Nanobody variants against a CYTH domain protein

The nanobody covers a patch of beta strands and neighbouring loops on a CYTH domain-containing protein from Planctomycetota. This surface mixes glutamates and arginines with serines, glycines and a few hydrophobic side chains.

The target sequence is: MDLVHVEIEAKLKVDSPREVEQRLSQCGASFVGEVMQTDWYFDTADRELTAADKCLRLRIENTGSRERLVLACKGPKERDDYKKRQEAELEVNDAAATEALLGGLGYYRALAFNKRRRLWSLSGCEVALDELPLLGTFVEIEGPDAGAIARVQAMLGLSDVPHTPDSYACLIERQLSQQGQREIYL

The starting nanobody is: DVQLVESGGGLVQPGGSLRLSCAASGRTDNVVTLGWFRQAPGKEREFIGAIDADGDSTYYALSEKGRFTISRDNSKNTLYLQMNSLRPEDTAVYYCAASGRDRAKYEDEYIYWGQGTLVTVSS

Here is the predicted structure of the unmutated complex.
């Protein structure tokens, strides 16, 4: 099991997730499933991780029949047309215990939100349709390299949609920070 | 659609070895992960391990004690399960499965399934 790897993805704002799914079906993509993902982002009191363009996240994934908890640390974004960052992750089995452990190390829940994700696969890429509070809908294409991602983006008719460089956490936090709020849910 | 066909099951003595094969065909370009599961009589189907479709990275259930090795032959779209030091409790139907999700390990993350091949470990 790799503890560190490079994540490469394109994030695309879309107006019609149904049209994208129709295109996925037409292209012969496989529907994997739908999940609710609740993300808790941790940082120090002085926001040291954010200042370093790093991320510490506990993701609680729920399919209705089971729950999966993944603690991930992501490094700074590389300068590229595609989002690239080193990532290490570990599956855990107790969200409260994980939060308590991180608190003992000086990391506290700084932001929380959820999203609904519908996951597809196409040509070796994961294609996620995401619905987020406040932000609306996005398509994320994650794959082995930029060429694979660009091909899938073209197959879906999304080549002209500009990449969104910011993480969901950055986008949500920007909208919430002026109100003193640290969480938002669908 | 992806079709998966397991082969290589059969009767083997305790302490023996067996190599299972899984031939994949169809829209295999949509497959991100290939995995092995098994189901012993009267038990739930359990994850054994998986390999990403590009062939570089394997992972195994925490309960796996290193007797089983997963590999694949990229030129033939074939997944393998090498089982060594077999015990009677390894008696089960063994399933090959495919997922469009990276790092899949839960049964509901796998979308395509073979019919299974029976392995019986008995003296």
């Amino acid at each position: 099991m790799d503890l560190v790897h490079v994540e490469i993805e394109a994030k695309l704002k879309v107006d019609s997730p149904r049209e994208v799914e129709q295109r996925l079906s037409q292209c012969g993509a496989s529907f994997v499933g739908e999940v609710m993902q609740t993300d808790w982002y941790f940082d120090t009191a002085d926001r040291e991780l954010t200042a370093a363009d790093k991320c510490l996240r506990l993701r609680i994934e729920n399919t209705g029949s089971r729950e999966r908890l993944v603690l991930a640390c992501k490094g700074p974004k590389e300068r590229d047309d595609y989002k690239k960052r080193q990532e290490a992750e570990l599956e855990v089995n107790d969200a409260a215990a994980t939060e308590a452990l991180l608190g003992g190390l000086g990391y506290y829940r700084a932001l929380a939100f959820n999203k609904r994700r519908r996951l597809w696969s196409l040509s070796g890429c994961e294609v996620a349709l995401d619905e987020l509070p406040l932000l609306g809908t996005f398509v994320e294409i994650e794959g082995p390299d930029a060429g694979a991602i660009a091909r899938v983006q073209a197959m879906l008719g999304l080549s002209d949609v500009p990449h969104t460089p910011d993480s969901y956490a950055c986008l949500i936090e920007r909208q919430l920070s002026q109100q003193g709020q640290r969480e938002i849910y669908l | 659609d992806v079709q998966l066909v397991e082969s290589g099951g059969g009767l083997v003595q305790p302490g023996g070895s067996l190599r299972l094969s899984c031939a994949a065909s169809g829209r295999t370009d949509n497959v991100v992960t290939l995995g092995w599961f098994r189901q012993a009589p009267g038990k739930e189907r359990e994850f054994i391990g998986a390999i990403d479709a590009d062939g570089d990275s394997t992972y195994y259930a925490l309960s796996e004690k290193g007797r089983f090795t997963i590999s694949r032959d990229n030129s033939k779209n074939t997944l393998y399960l090498q089982m060594n030091s077999l015990r009677p409790e390894d008696t089960a139907v063994y399933y090959c499965a495919a997922s469009g999700r990276d790092r899949a390990k839960y049964e509901d993350e796998y979308i395509y399934w073979g019919q299974g091949t029976l392995v019986t470990v008995s003296s």

All structures and outcomes here are computed, and no affinity has been measured. Residues are numbered sequentially along each chain, without an antibody numbering scheme. Each variant makes one replacement in the reference, meaning the best design so far, and is compared with it.

What does R101F do in the binder's CDR3 loop?

Result: Predicted affinity decreases sharply. R101 forms a salt bridge with target E61 and rests against target L119, although it also lies near the like charges of target R66 and R68. With phenylalanine, the binder cannot be placed reliably, suggesting that a hydrophobic ring is no substitute for a flexible, charged chain. The start remains the reference.

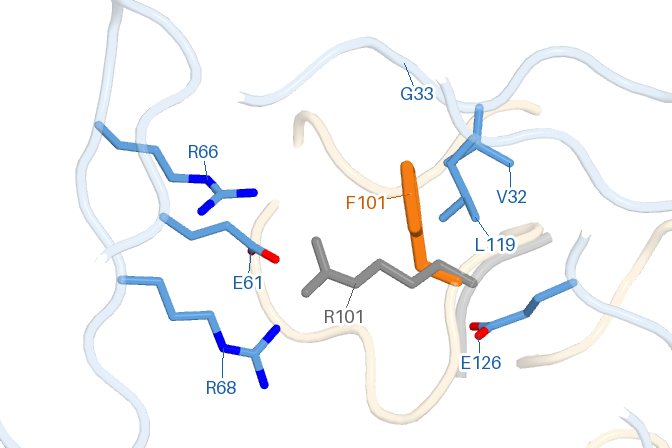
R101F is laid onto the earlier pose near target E61 and L119, with the old side chain gray, the new one orange and target residues blue. In every panel, a dashed line is a polar contact in that particular model; the text goes by what most predictions agree on, which may be fewer bonds.

How does D52R, in CDR2, fare?

Result: The variant is more likely to bind, by the model. Neither aspartate nor arginine keeps a steady contact with the target at this stage, so the contacts do not explain the gain. D52R is carried forward.

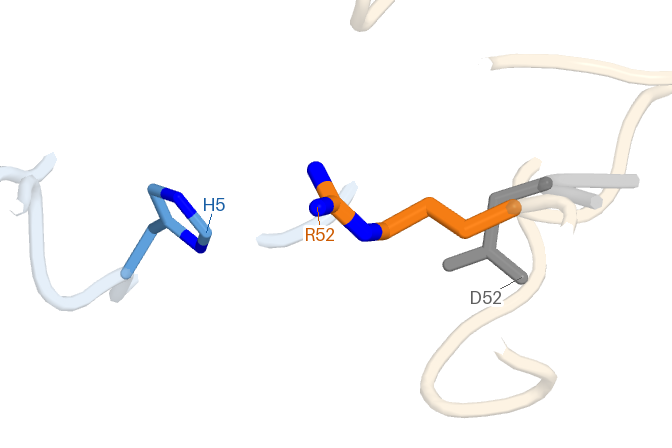
D52R is shown with target H5.

What follows from D108Y in CDR3?

Result: There is a large decrease in predicted affinity. D108 lies against target R66 and pairs with its charge, whereas the tyrosine variant has no dependable modelled position. Loss of the salt bridge is a plausible cause, though added bulk may also matter. D108 stays.

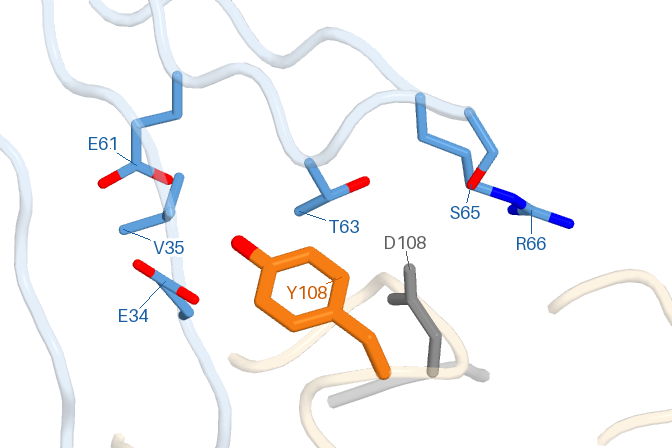
D108Y is shown with target E61, T63 and R66.

And E109A, at the next position?

Result: By the model, binding becomes far less likely. E109 forms salt bridges with target R66 and R68 while sitting near the like charge of target E61. Alanine can offer the arginines no charge, and no convincing complex emerges. The attraction apparently outweighs the repulsion, and E109 is retained.

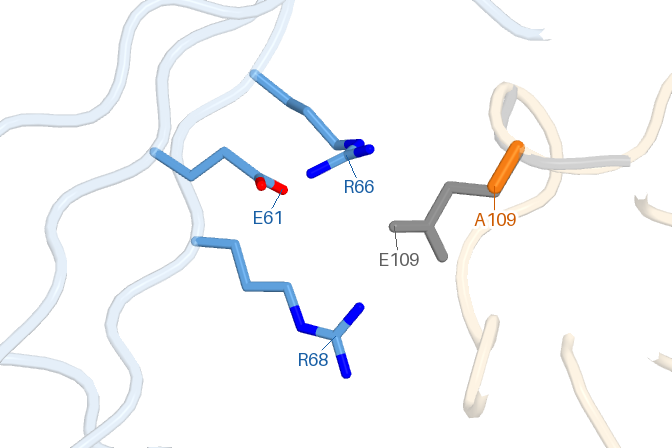
E109A is overlaid on the earlier pose beside target E61, R66 and R68.

What happens with Y106Q in CDR3?

Result: Predicted affinity decreases steeply. Y106 presses against target R66, R68 and E91 and hydrogen-bonds to E91. Glutamine can also form hydrogen bonds, yet the variant's placement is uncertain, which suggests that the ring's broad surface matters. The reference is unchanged.

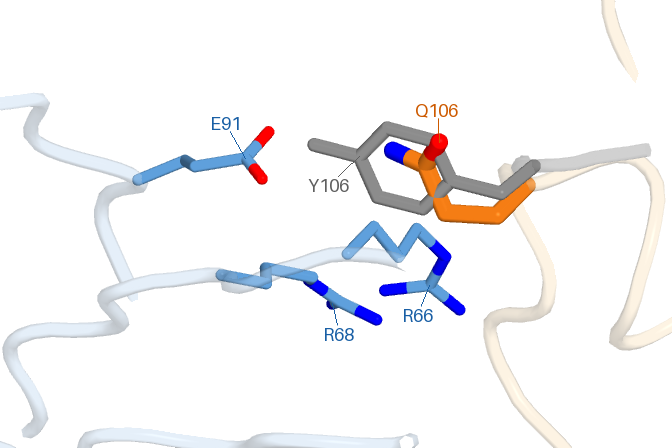
Y106Q is shown with target R66, R68 and E91.

How does the design respond to D102A in CDR3?

Result: Predicted affinity increases. D102 hydrogen-bonds to target E126 through its backbone. Alanine keeps that bond and also nestles against target E126 and E142, probably because these glutamates accept a small neutral group more readily than another acid.

The binder shifts as well. Its R52 now hydrogen-bonds to the backbone of target G124 and touches target G143, and its N30 settles against target S121. Binder R27 leaves target G28, binder R101 moves away from the like charge of target R68, and binder R103 loses its backbone hydrogen bond to that arginine. This rearrangement may contribute to the gain. D102A joins D52R in the reference.

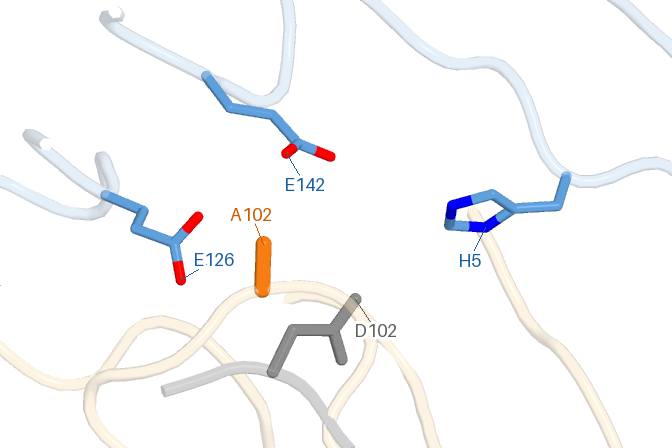
D102A is shown with target H5, E126 and E142.

What is the effect of R101Y?

Result: This variant is much less likely to bind, by the model. In the reference, R101 lies across target V32 and L119 and forms a salt bridge with target E61. Tyrosine, like phenylalanine, yields no trustworthy arrangement, so a hydroxyl on the ring does not appear to compensate. R101 stays.

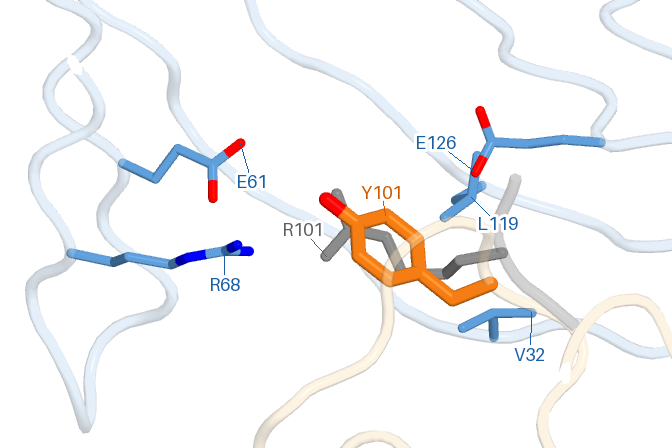
R101Y is shown with target V32, E61 and L119.

What about G100L, also in CDR3?

Result: The replacement increases predicted affinity. Glycine only grazes target V32 and S121, while leucine makes real contact with V32, plausibly covering hydrophobic surface that glycine leaves open. Elsewhere, binder K105 gains contact with target E89, binder Y106 loses contact with target V70, and binder E109 is no longer close to the like charge of target E61. G100L is kept.

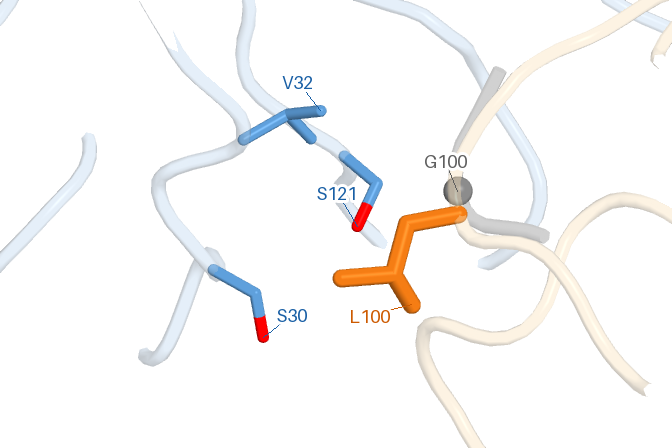
G100L is shown with target S30, V32 and S121.

Does R103K in CDR3 make a difference?

Result: Predicted affinity is about the same. Arginine forms a salt bridge with target E142, while lysine pairs with target E7 and leans on target H5 and E7. Binder A102 also loses its contact with target E142. One charge pair seems to stand in for another, and the reference keeps R103.

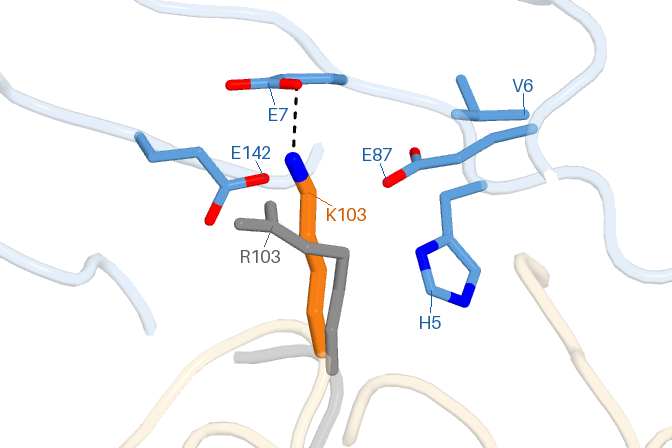
R103K is shown with target H5, E7 and E142.

How does Y106E compare with the reference?

Result: It is far less likely to bind, by the model. Tyrosine rests on target R68 and E91, whereas glutamate gives up that packing and puts a negative charge beside E91. Binder K105 also loses its salt bridge and packing with target E89, and binder A102 loses touch with target E142. Repulsion may contribute, but neutral glutamine also fares badly, so the missing ring is the likelier common cause. Y106 stays.

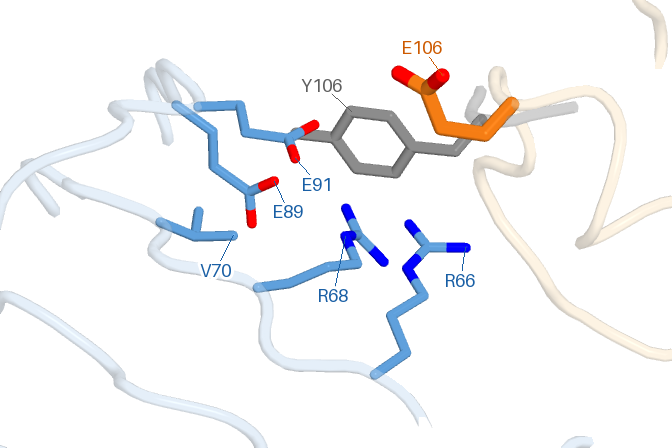
Y106E is shown with target R68, E89 and E91.

What does R101Y do now that the binder carries L100?

Result: Predicted affinity again decreases greatly. Here R101 touches target V32 and L119 and forms its salt bridge with target E126. Tyrosine preserves both hydrophobic contacts but loses the charge pair, suggesting that packing alone is insufficient. New contacts of binder Y59 with target H5 and binder R103 with target E7 do not make up the difference. The replacement is dropped.

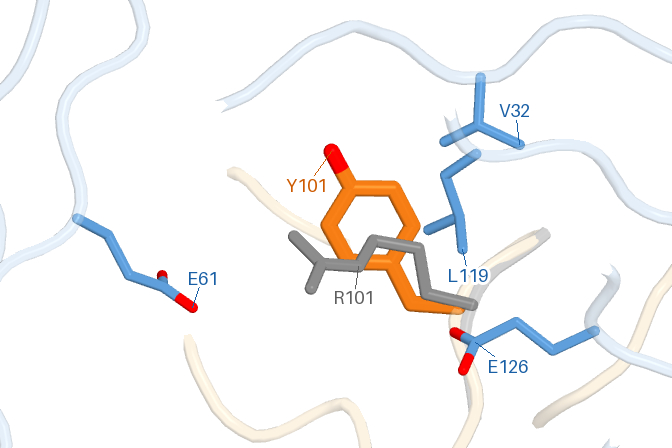
R101Y is shown with target V32, L119 and E126.

What comes of D54N in CDR2?

Result: By the model, the nanobody becomes more likely to bind. Aspartate only brushes target S123, G124 and P144. Asparagine hydrogen-bonds to the backbone of G124 and fits against G124 and P144. Its amide can donate a hydrogen bond where a carboxylate cannot, which may explain the gain. That gain comes even though binder A102 loses its contact with target E142, binder R103 its salt bridge to E142, and binder K105 its packing against target E89. D54N enters the reference.

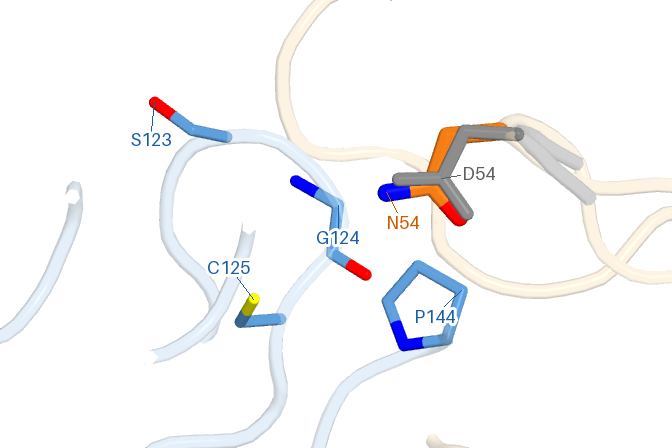
D54N is shown with target S123, G124 and P144.

How does R103G turn out?

Result: There is little change in predicted affinity. R103 now rests against target H5, which glycine scarcely reaches. Together with the lysine variant, this suggests that the side chain here contributes little. The reference stays as it is.

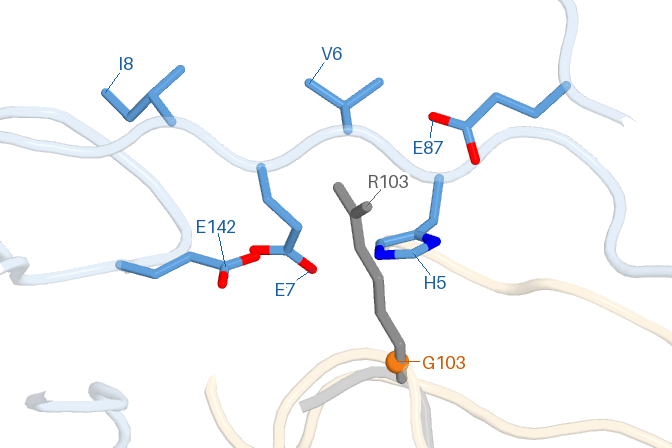
R103G is shown with target H5, E7 and E142.

What does K105R change in CDR3?

Result: The variant is about as likely to bind as the reference, by the model. Lysine forms a salt bridge with target E89. Arginine instead pairs with target D2 and lies against target D2 and L3, apparently an even exchange of acidic partners. K105 is retained.

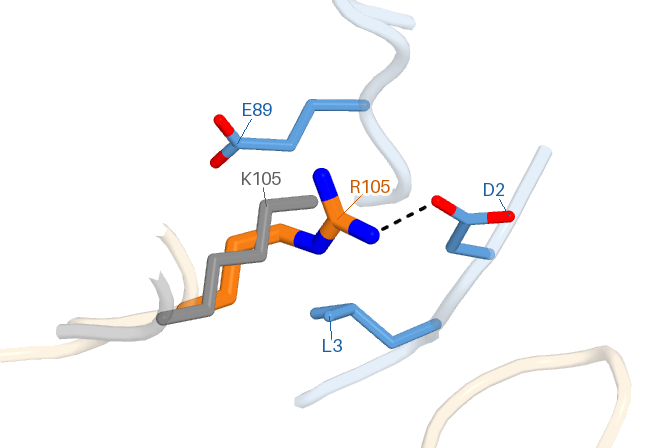
K105R is shown with target D2, L3 and E89.

And how does R101K fare?

Result: Predicted affinity holds roughly steady. Both side chains lie against target V32 and L119, and lysine avoids arginine's closeness to target R66. Since lysine is tolerated and the aromatic residues are not, the position seems to favor a flexible, positive chain. Neither shows a salt bridge in this comparison, so shape or general attraction to nearby glutamates may matter more than any fixed pair. R101 stays.

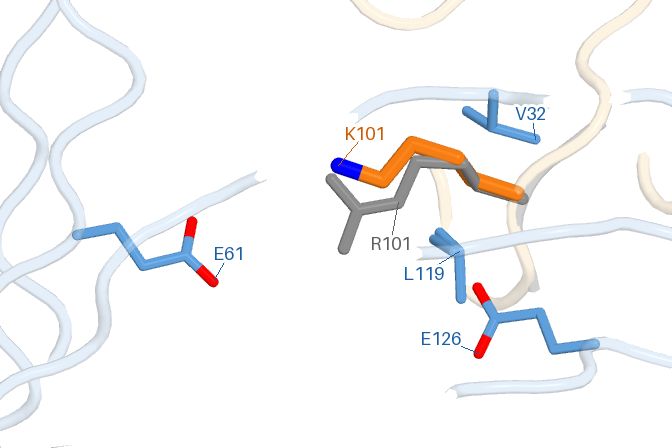
R101K is shown with target V32, E61, L119 and E126.

The best design overall carries D52R, D54N, G100L and D102A, and by the model it is far more likely to bind than the start. Its sequence is: DVQLVESGGGLVQPGGSLRLSCAASGRTDNVVTLGWFRQAPGKEREFIGAIRANGDSTYYALSEKGRFTISRDNSKNTLYLQMNSLRPEDTAVYYCAASLRARAKYEDEYIYWGQGTLVTVSS

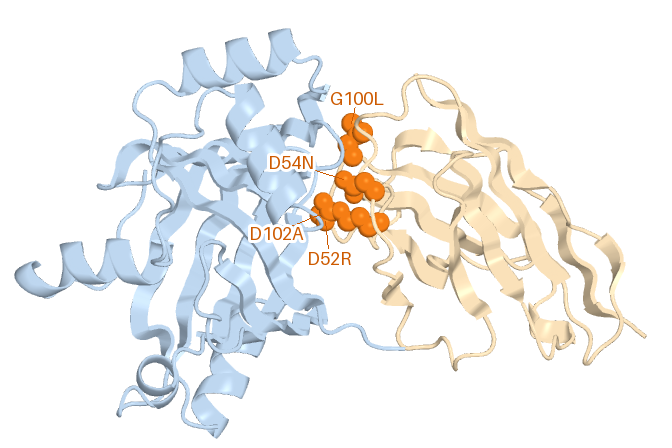
The whole final complex is shown with the target pale blue, the binder pale orange and the side chains that differ from the start as orange spheres.

What does this target want from a binder?

In the confidently modelled final complex, CDR1 and CDR2 gather around the target loop containing G124. Binder D29, R52 and N54 all hydrogen-bond to that glycine's backbone, while binder N30 bonds to target G28, S30, S121 and S123, though no variant tests CDR1. The predictions favor a neutral amide at binder position 54 and arginine at 52, which ends up paired with target E142.

In CDR3, they favor leucine at 100 against target V32, arginine or lysine at 101 across target V32 and L119, and a small neutral residue at 102 beside target E126. They also favor tyrosine at 106 against target R68 and aspartate at 108 facing target R66 and R68. Glutamate is preferred to alanine at 109, although its early salt bridges are not evident in the final complex. Binder position 103 is permissive, and 105 accepts lysine or arginine.

The predictions argue against aromatic rings at binder position 101, giving up the ring at 106, removing the acids at 108 or 109, and placing aspartate at 52, 54 or 102.